# Shaping a minibinder against an AhpC/TSA family protein

A cysteine on a loop, with a second close by in the adjoining helix, marks the binding site on this AhpC/TSA family protein. Around it lie glycines, phenylalanines and charged side chains.

The target: MKKYSIIFIFLLTIIACNKRKLSEDEEHLNMYFNEKQHTDLSKLNNYFIVVISGNCGSCTEKTIKFLKQLGDRKNYKFSDYKKIVIIPRNNSEVLDSMKNTNIEFIVDEGFELEKYGVNFQRNAFFEFKKSQLFYKDWLYLDNVDTISKKYGFILK

The starting 90-residue minibinder: PPESLSEEEQREIRERVAALREKVEAIQADPGVSAAEIEAAIAEIDALYAELNKLPDPSLGNREMENFLDAQMKALRLLVIALTDKLKAL

Modelled complex:
């Protein structure tokens, strides 16, 4: 067997696995919003969802700085994206610091999101384009800066 | 290094989570439990969850501690889920 054929099959398997993971996350988020928030995500076009896990205070502080820039900034590429943040009940006081942004906040009172297979291990960032989940990443302390740069911000 | 909890601190956290689990199981088994009792138990769980959330994120240098904290915090989330479901059933 040619070694290039094995490498090619391996690459196709990785691509298919990654697409399946995104499809699962999209399905779980659609179910959660439909059943618990009474919102049909398929009717939104381009938007962000950020999930605050409540697990990592320092990660969350940095995520909040990113969210403030995302919500406060005007006249940039993502100004027209809807911005949704899901936060657990025991972090609701953090919302006061972001009240004057164009971010829609959802308090997940009973950790219902976890019942739908979107766990709260770490903060998560989701980008939807044309109503489909396009990109997902975790917001760890060390990669929030990388995500911010990807979307045109530099955190101080 | 100061980025990890001692074995004693880890044991104490496990014991606190176990005690909360026992309380939740008793509440689930009690048909006469009041909403106030359930809400008080949720507040106890929220307090420990918030306490653990203030610890530095170990992900940059301590995988064992990361796994420990993730497991404890997941256990607490499942307990809140159970109590919230009981509260809705009242």

All structures and changes in binding here are computed rather than measured. Each round mutates the baseline, the best binder so far.

## 1. D57A/K88R

Tell me plainly, does D57A/K88R help or harm binding? Neither, the prediction says. Binder loop residue 57 loses its packing against target C56 and C59, apparently at little cost. On helix 3, R88 keeps lysine's salt bridge to target E112.

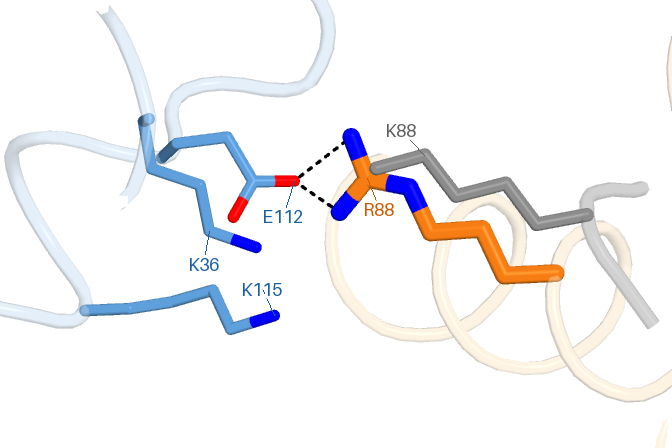
K88R near target K36, E112 and K115, with the old side chain gray, the new orange and target residues blue. The close-ups each come from a single predicted structure, whose polar contacts are dashed; some don't hold up in repeat predictions, and the text doesn't count them.

## 2. K74L/R77Q

What verdict would you give K74L/R77Q? Very unfavourable; no reliable complex is predicted. On binder helix 3, K74 only grazes the target, but R77 lies against target F111 and F120 and pairs with E114. Losing that charge is the likelier cause.

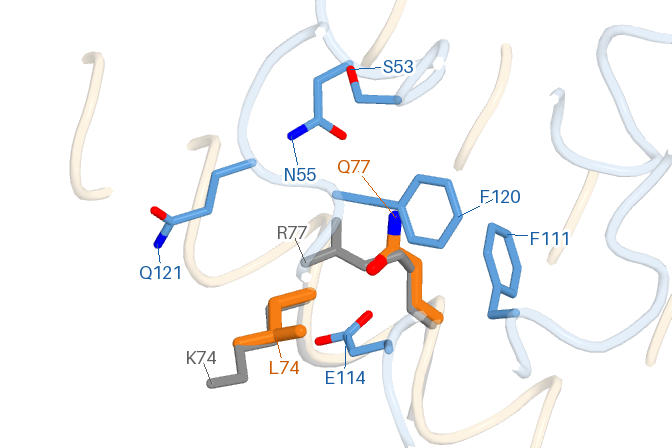
R77Q/K74L overlaid on the baseline pose, near target F111, E114 and F120.

## 3. T84D/K88R

Is T84D/K88R deleterious? Yes, severely; the model cannot place the binder with confidence. K88R was tolerated in round 1, so suspicion falls on T84D. The binder's threonine rests on target G110, and aspartate would bring negative charge near target E109 and E112.

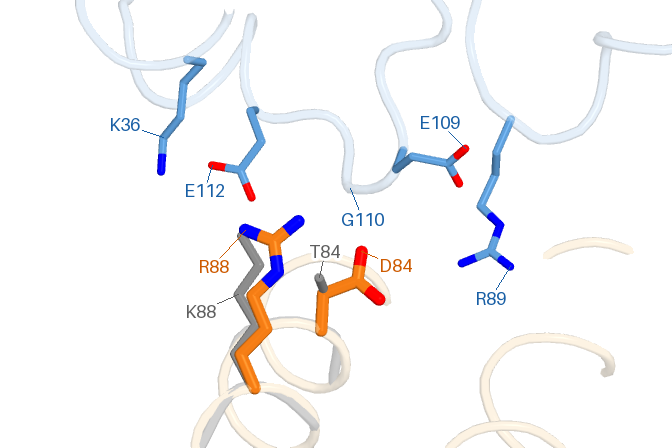
T84D/K88R overlaid on the baseline pose, near target E109, G110 and E112.

## 4. L52F/D85S

How's binding affected by L52F/D85S? Hardly at all, by prediction. Binder F52, on helix 2, just brushes target N55. Serine at binder position 85 gives up a salt bridge to target K115 but also removes a like charge near E112, and the two effects may cancel.

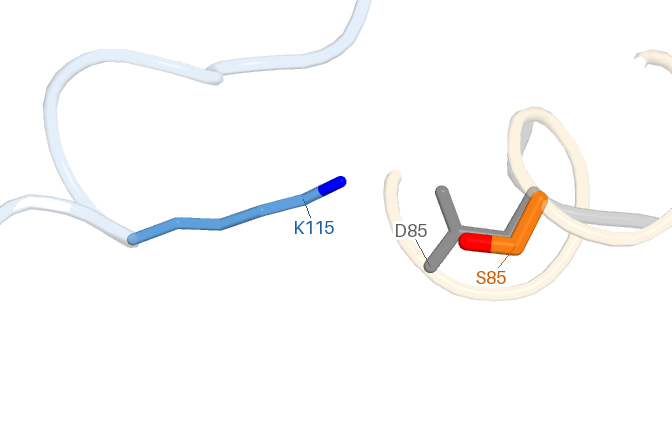
D85S beside target K115.

## 5. M73Q/R77L

Is M73Q/R77L worth making? Probably not; predicted binding falls steeply, with no dependable pose. Binder M73, which packs against target N55 from helix 3, turns polar, while leucine cannot replace arginine's salt bridge to target E114. Either could be responsible.

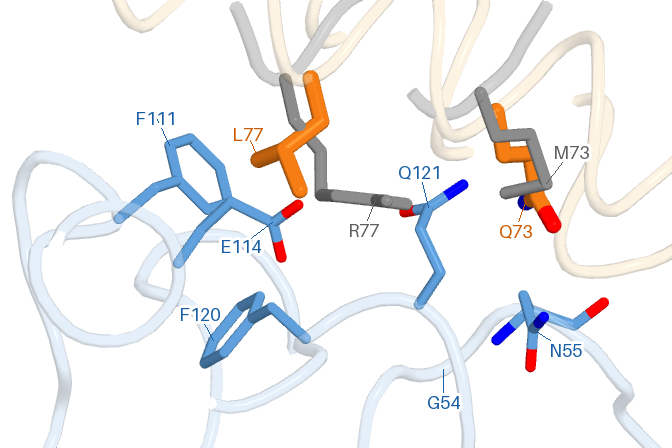
M73Q/R77L near target N55, F111 and E114.

## 6. D46N/E66Q

Plainly, does D46N/E66Q help or harm? Neither, in the model. On binder helix 2, N46 replaces a salt bridge to target R89 with a hydrogen bond. Binder Q66 largely lets go of target R122, perhaps affordably because binder D70 also pairs with it.

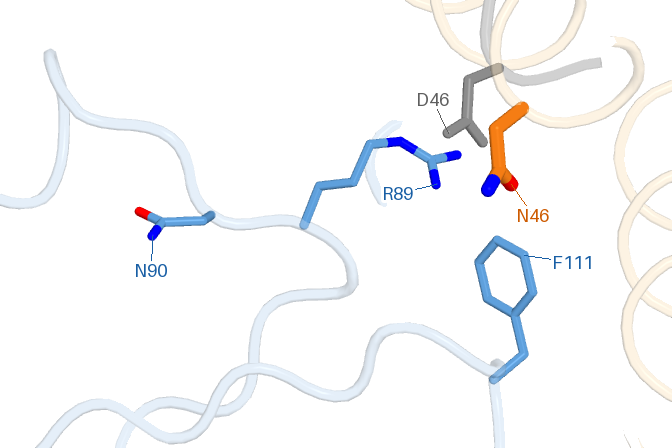
D46N near target R89 and N90.

## 7. Y49W/P56H

What's the verdict on Y49W/P56H? Favourable; predicted binding goes up, and this becomes the baseline.

On binder helix 2, Y49 hydrogen-bonded to target N55 and the S53 backbone. The broader tryptophan bonds to the target's G54 backbone instead, still packing on G54 and F111 and now also on N55. In the binder loop, P56 had no lasting contact, whereas histidine hydrogen-bonds to the backbone of target N55 and lies against N55 and C56. Binder P58 also settles onto both target cysteines, though binder N53 loses some backbone bonds. Either mutation could supply the gain.

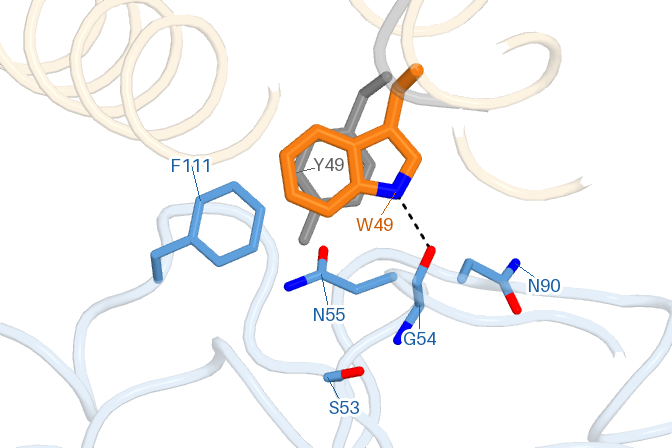
Y49W near target S53, G54, N55 and F111.

## 8. I42K/W49Y

Is I42K/W49Y deleterious? Yes, strongly; no convincing complex is predicted. Binder I42, on helix 2, packs against target R89, where lysine would put like charges together. The return to tyrosine may also contribute.

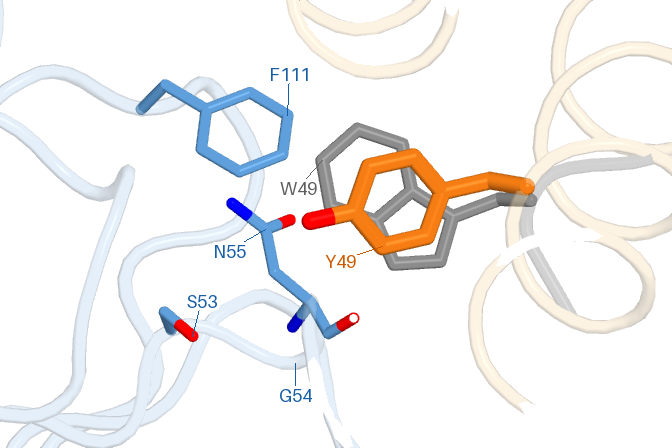
W49Y overlaid on the baseline pose, near target G54, N55 and F111.

## 9. S59A/R77K

How does S59A/R77K affect binding? It doesn't, really, in the prediction. Binder loop residue 59 skims target L141 in either form. Binder K77 loses target F120 but retains F111 and the E114 salt bridge, suggesting that a long, positive side chain is what counts.

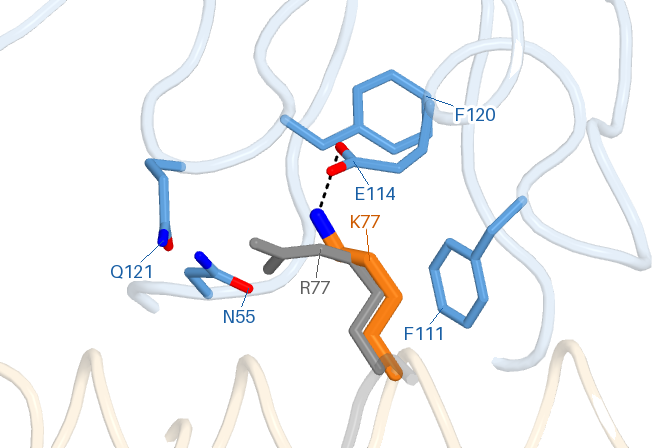
R77K near target F111, E114 and F120.

## 10. I42K/N53D

Would I42K/N53D be worth it? Probably not; a large loss is predicted, and the pose is uncertain. Binder N53, on helix 2, hydrogen-bonds to the backbone of target C56 and G57, and aspartate might disturb that. But lysine beside target R89 is a repeat suspect.

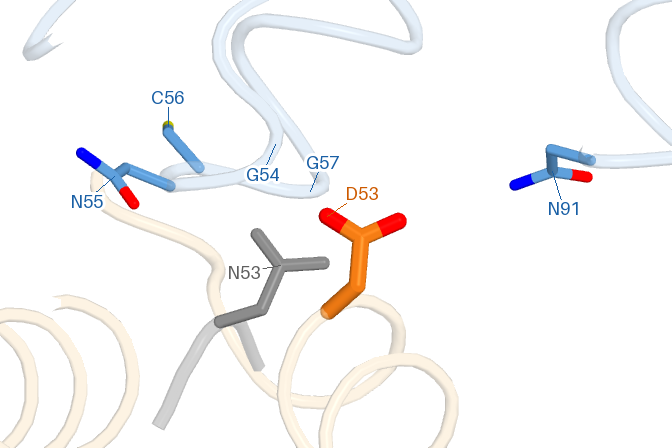
N53D near target N55, C56 and G57.

## 11. D46S/D85M

Tell me, does D46S/D85M help or harm? It harms greatly, with no credible pose predicted. The binder's salt bridges to target R89 and K115 both go. Each was spared in an earlier round, so the cause may be the double loss, serine's short reach or methionine's bulk.

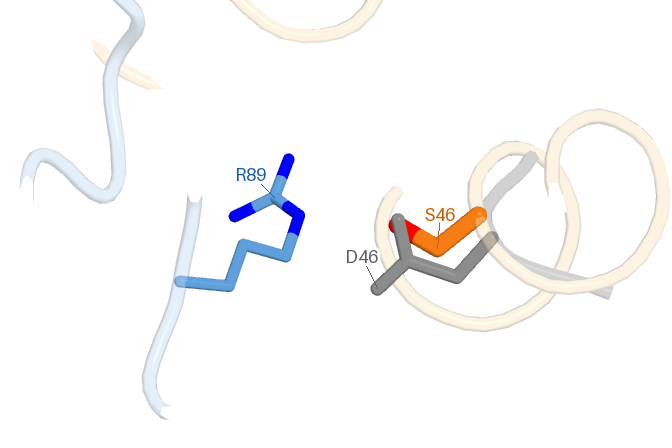
D46S overlaid on the baseline pose, beside target R89.

## 12. D70E/V80P

What verdict does D70E/V80P get? Highly unfavourable; the modelled binder finds no settled position. Glutamate preserves the charge that binder D70 offers target R122. Proline is the likelier problem, since it can kink helix 3 where binder V80 meets target R89 and F111.

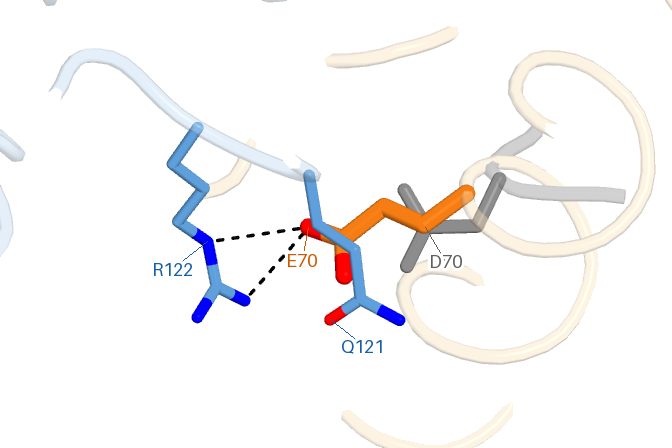
D70E near target Q121 and R122.

## 13. N53D/M73F

Is N53D/M73F deleterious? No; a large gain is predicted, and this is the new baseline.

Binder D53 keeps hydrogen bonds to the backbone of target C56 and G57 and adds packing on N55. A carboxylate may suit the backbone NH groups at the start of the target's helix. Binder F73 packs on target N55 as methionine did, perhaps more snugly with its flat ring. The contacts change too little to explain the size of the gain or divide the credit, but I42K now looks more culpable for round 10.

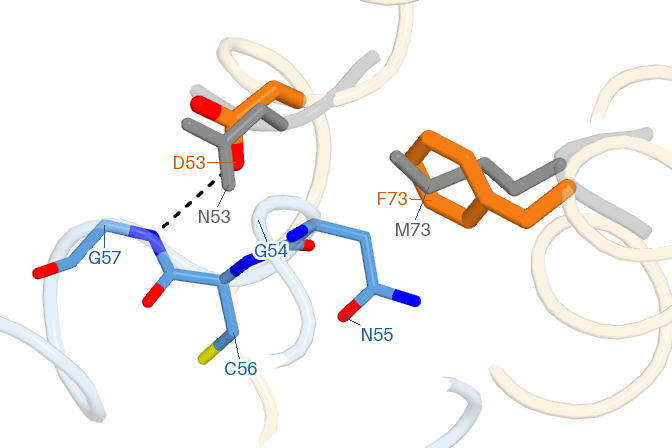
N53D/M73F near target G54, N55, C56 and G57.

## 14. I42K/W49Y

How's binding affected by I42K/W49Y on this baseline? Negatively, the model says, though less than in round 8. Binder K42 leaves target R89 for E109, and binder D46 loses its salt bridge to R89. Binder Y49 keeps tryptophan's packing partners, so the damage seems centred on the arginine.

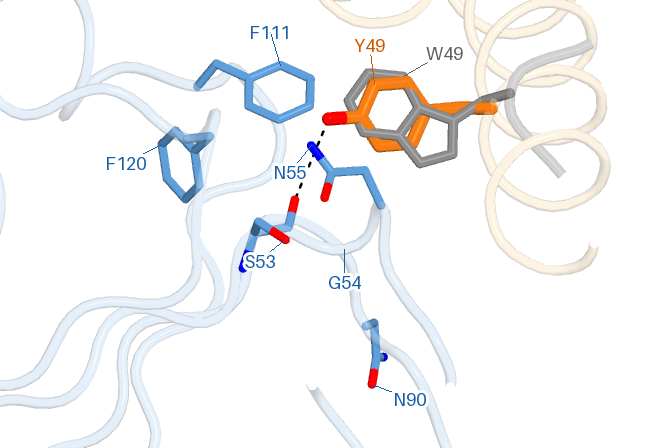
W49Y near target S53, G54, N55 and F111.

## 15. I45V/W49Y

Is I45V/W49Y worthwhile? Not for binding; no change is expected. Binder residue 45 makes no lasting target contact either way. Tyrosine still covers target G54, N55 and F111, shifting its backbone hydrogen bond from G54 to S53. Either ring seems to serve here, which further implicates I42K.

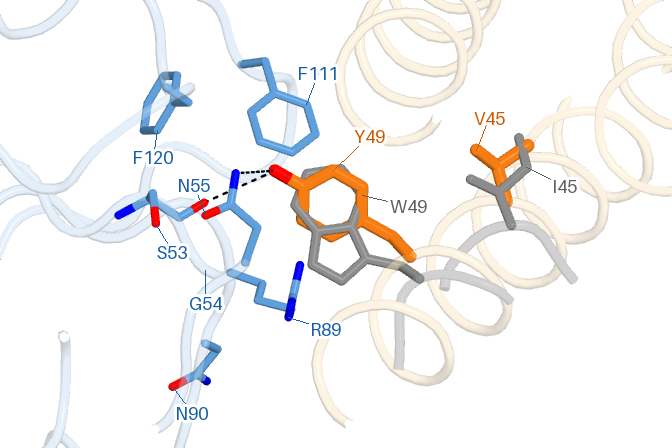
I45V/W49Y near target S53, G54, N55 and F111.

## 16. D46M/F73L

In plain terms, does D46M/F73L help or harm? It harms badly; the prediction yields no trustworthy complex. Binder M46 offers target R89 no polar partner, and binder L73 takes the ring off target N55. Their shares cannot be separated.

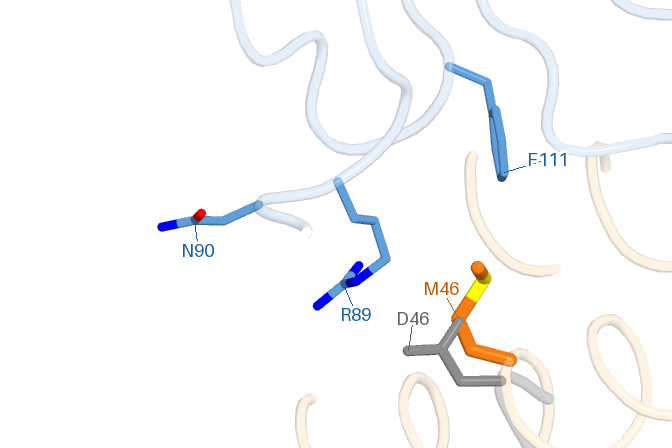
D46M near target R89 and N90.

## 17. R77Q/I81T

Your verdict on R77Q/I81T? Strongly unfavourable; no stable placement is predicted. The binder again forfeits its salt bridge to target E114, while threonine shrinks the greasy surface that binder I81 presents to target F111. Both plausibly weaken this patch.

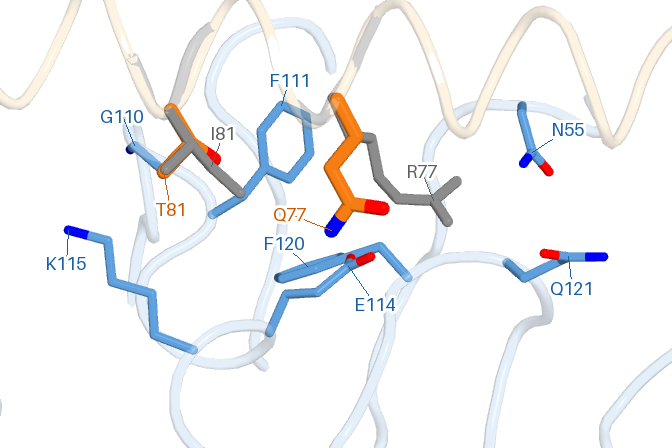
R77Q/I81T overlaid on the baseline pose, near target F111, E114 and F120.

## 18. I42D/P58V

Is I42D/P58V deleterious? Yes, predicted binding drops sharply, even though binder D42 forms a salt bridge with target R89. Binder V58 loses proline's packing on target C56 and L141, and binder D57 makes new hydrogen bonds to target G57 and S58. A rearranged loop may be the cost, or the loss of isoleucine's packing.

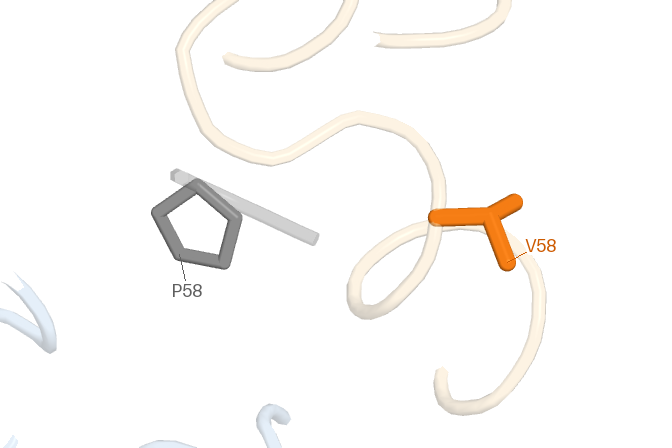
P58V with the old binder overlaid on the new pose and no target residue near enough to draw.

## What the target asks of a binder

The best design comes from round 13. It carries Y49W/N53D/P56H/M73F and is predicted to bind far better than the start.

Its sequence: PPESLSEEEQREIRERVAALREKVEAIQADPGVSAAEIEAAIAEIDALWAELDKLHDPSLGNREMENFLDAQFKALRLLVIALTDKLKAL

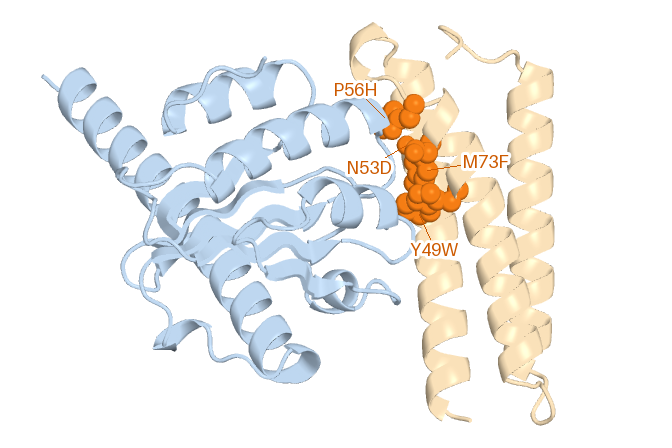
The final complex, with the target pale blue, the binder pale orange and the mutated side chains as orange spheres.

Because mutations came in pairs, single-position preferences are inferences. Along the target's G54–G57 stretch, the predictions favor a binder with tryptophan or tyrosine at 49, aspartate at 53 together with phenylalanine at 73, and histidine and proline at loop positions 56 and 58.

Around target F111 and E114, they favor arginine or lysine at binder position 77, flanked by hydrophobic V80 and I81, with an uncharged T84 against target G110. Target R89 appears best met by binder I42 plus aspartate or asparagine at 46. The binder's salt bridges from 66 and 85 seem individually dispensable.

The predictions argue against a charge at binder position 42, a neutral residue at 77, an acid at 84 and a proline within helix 3.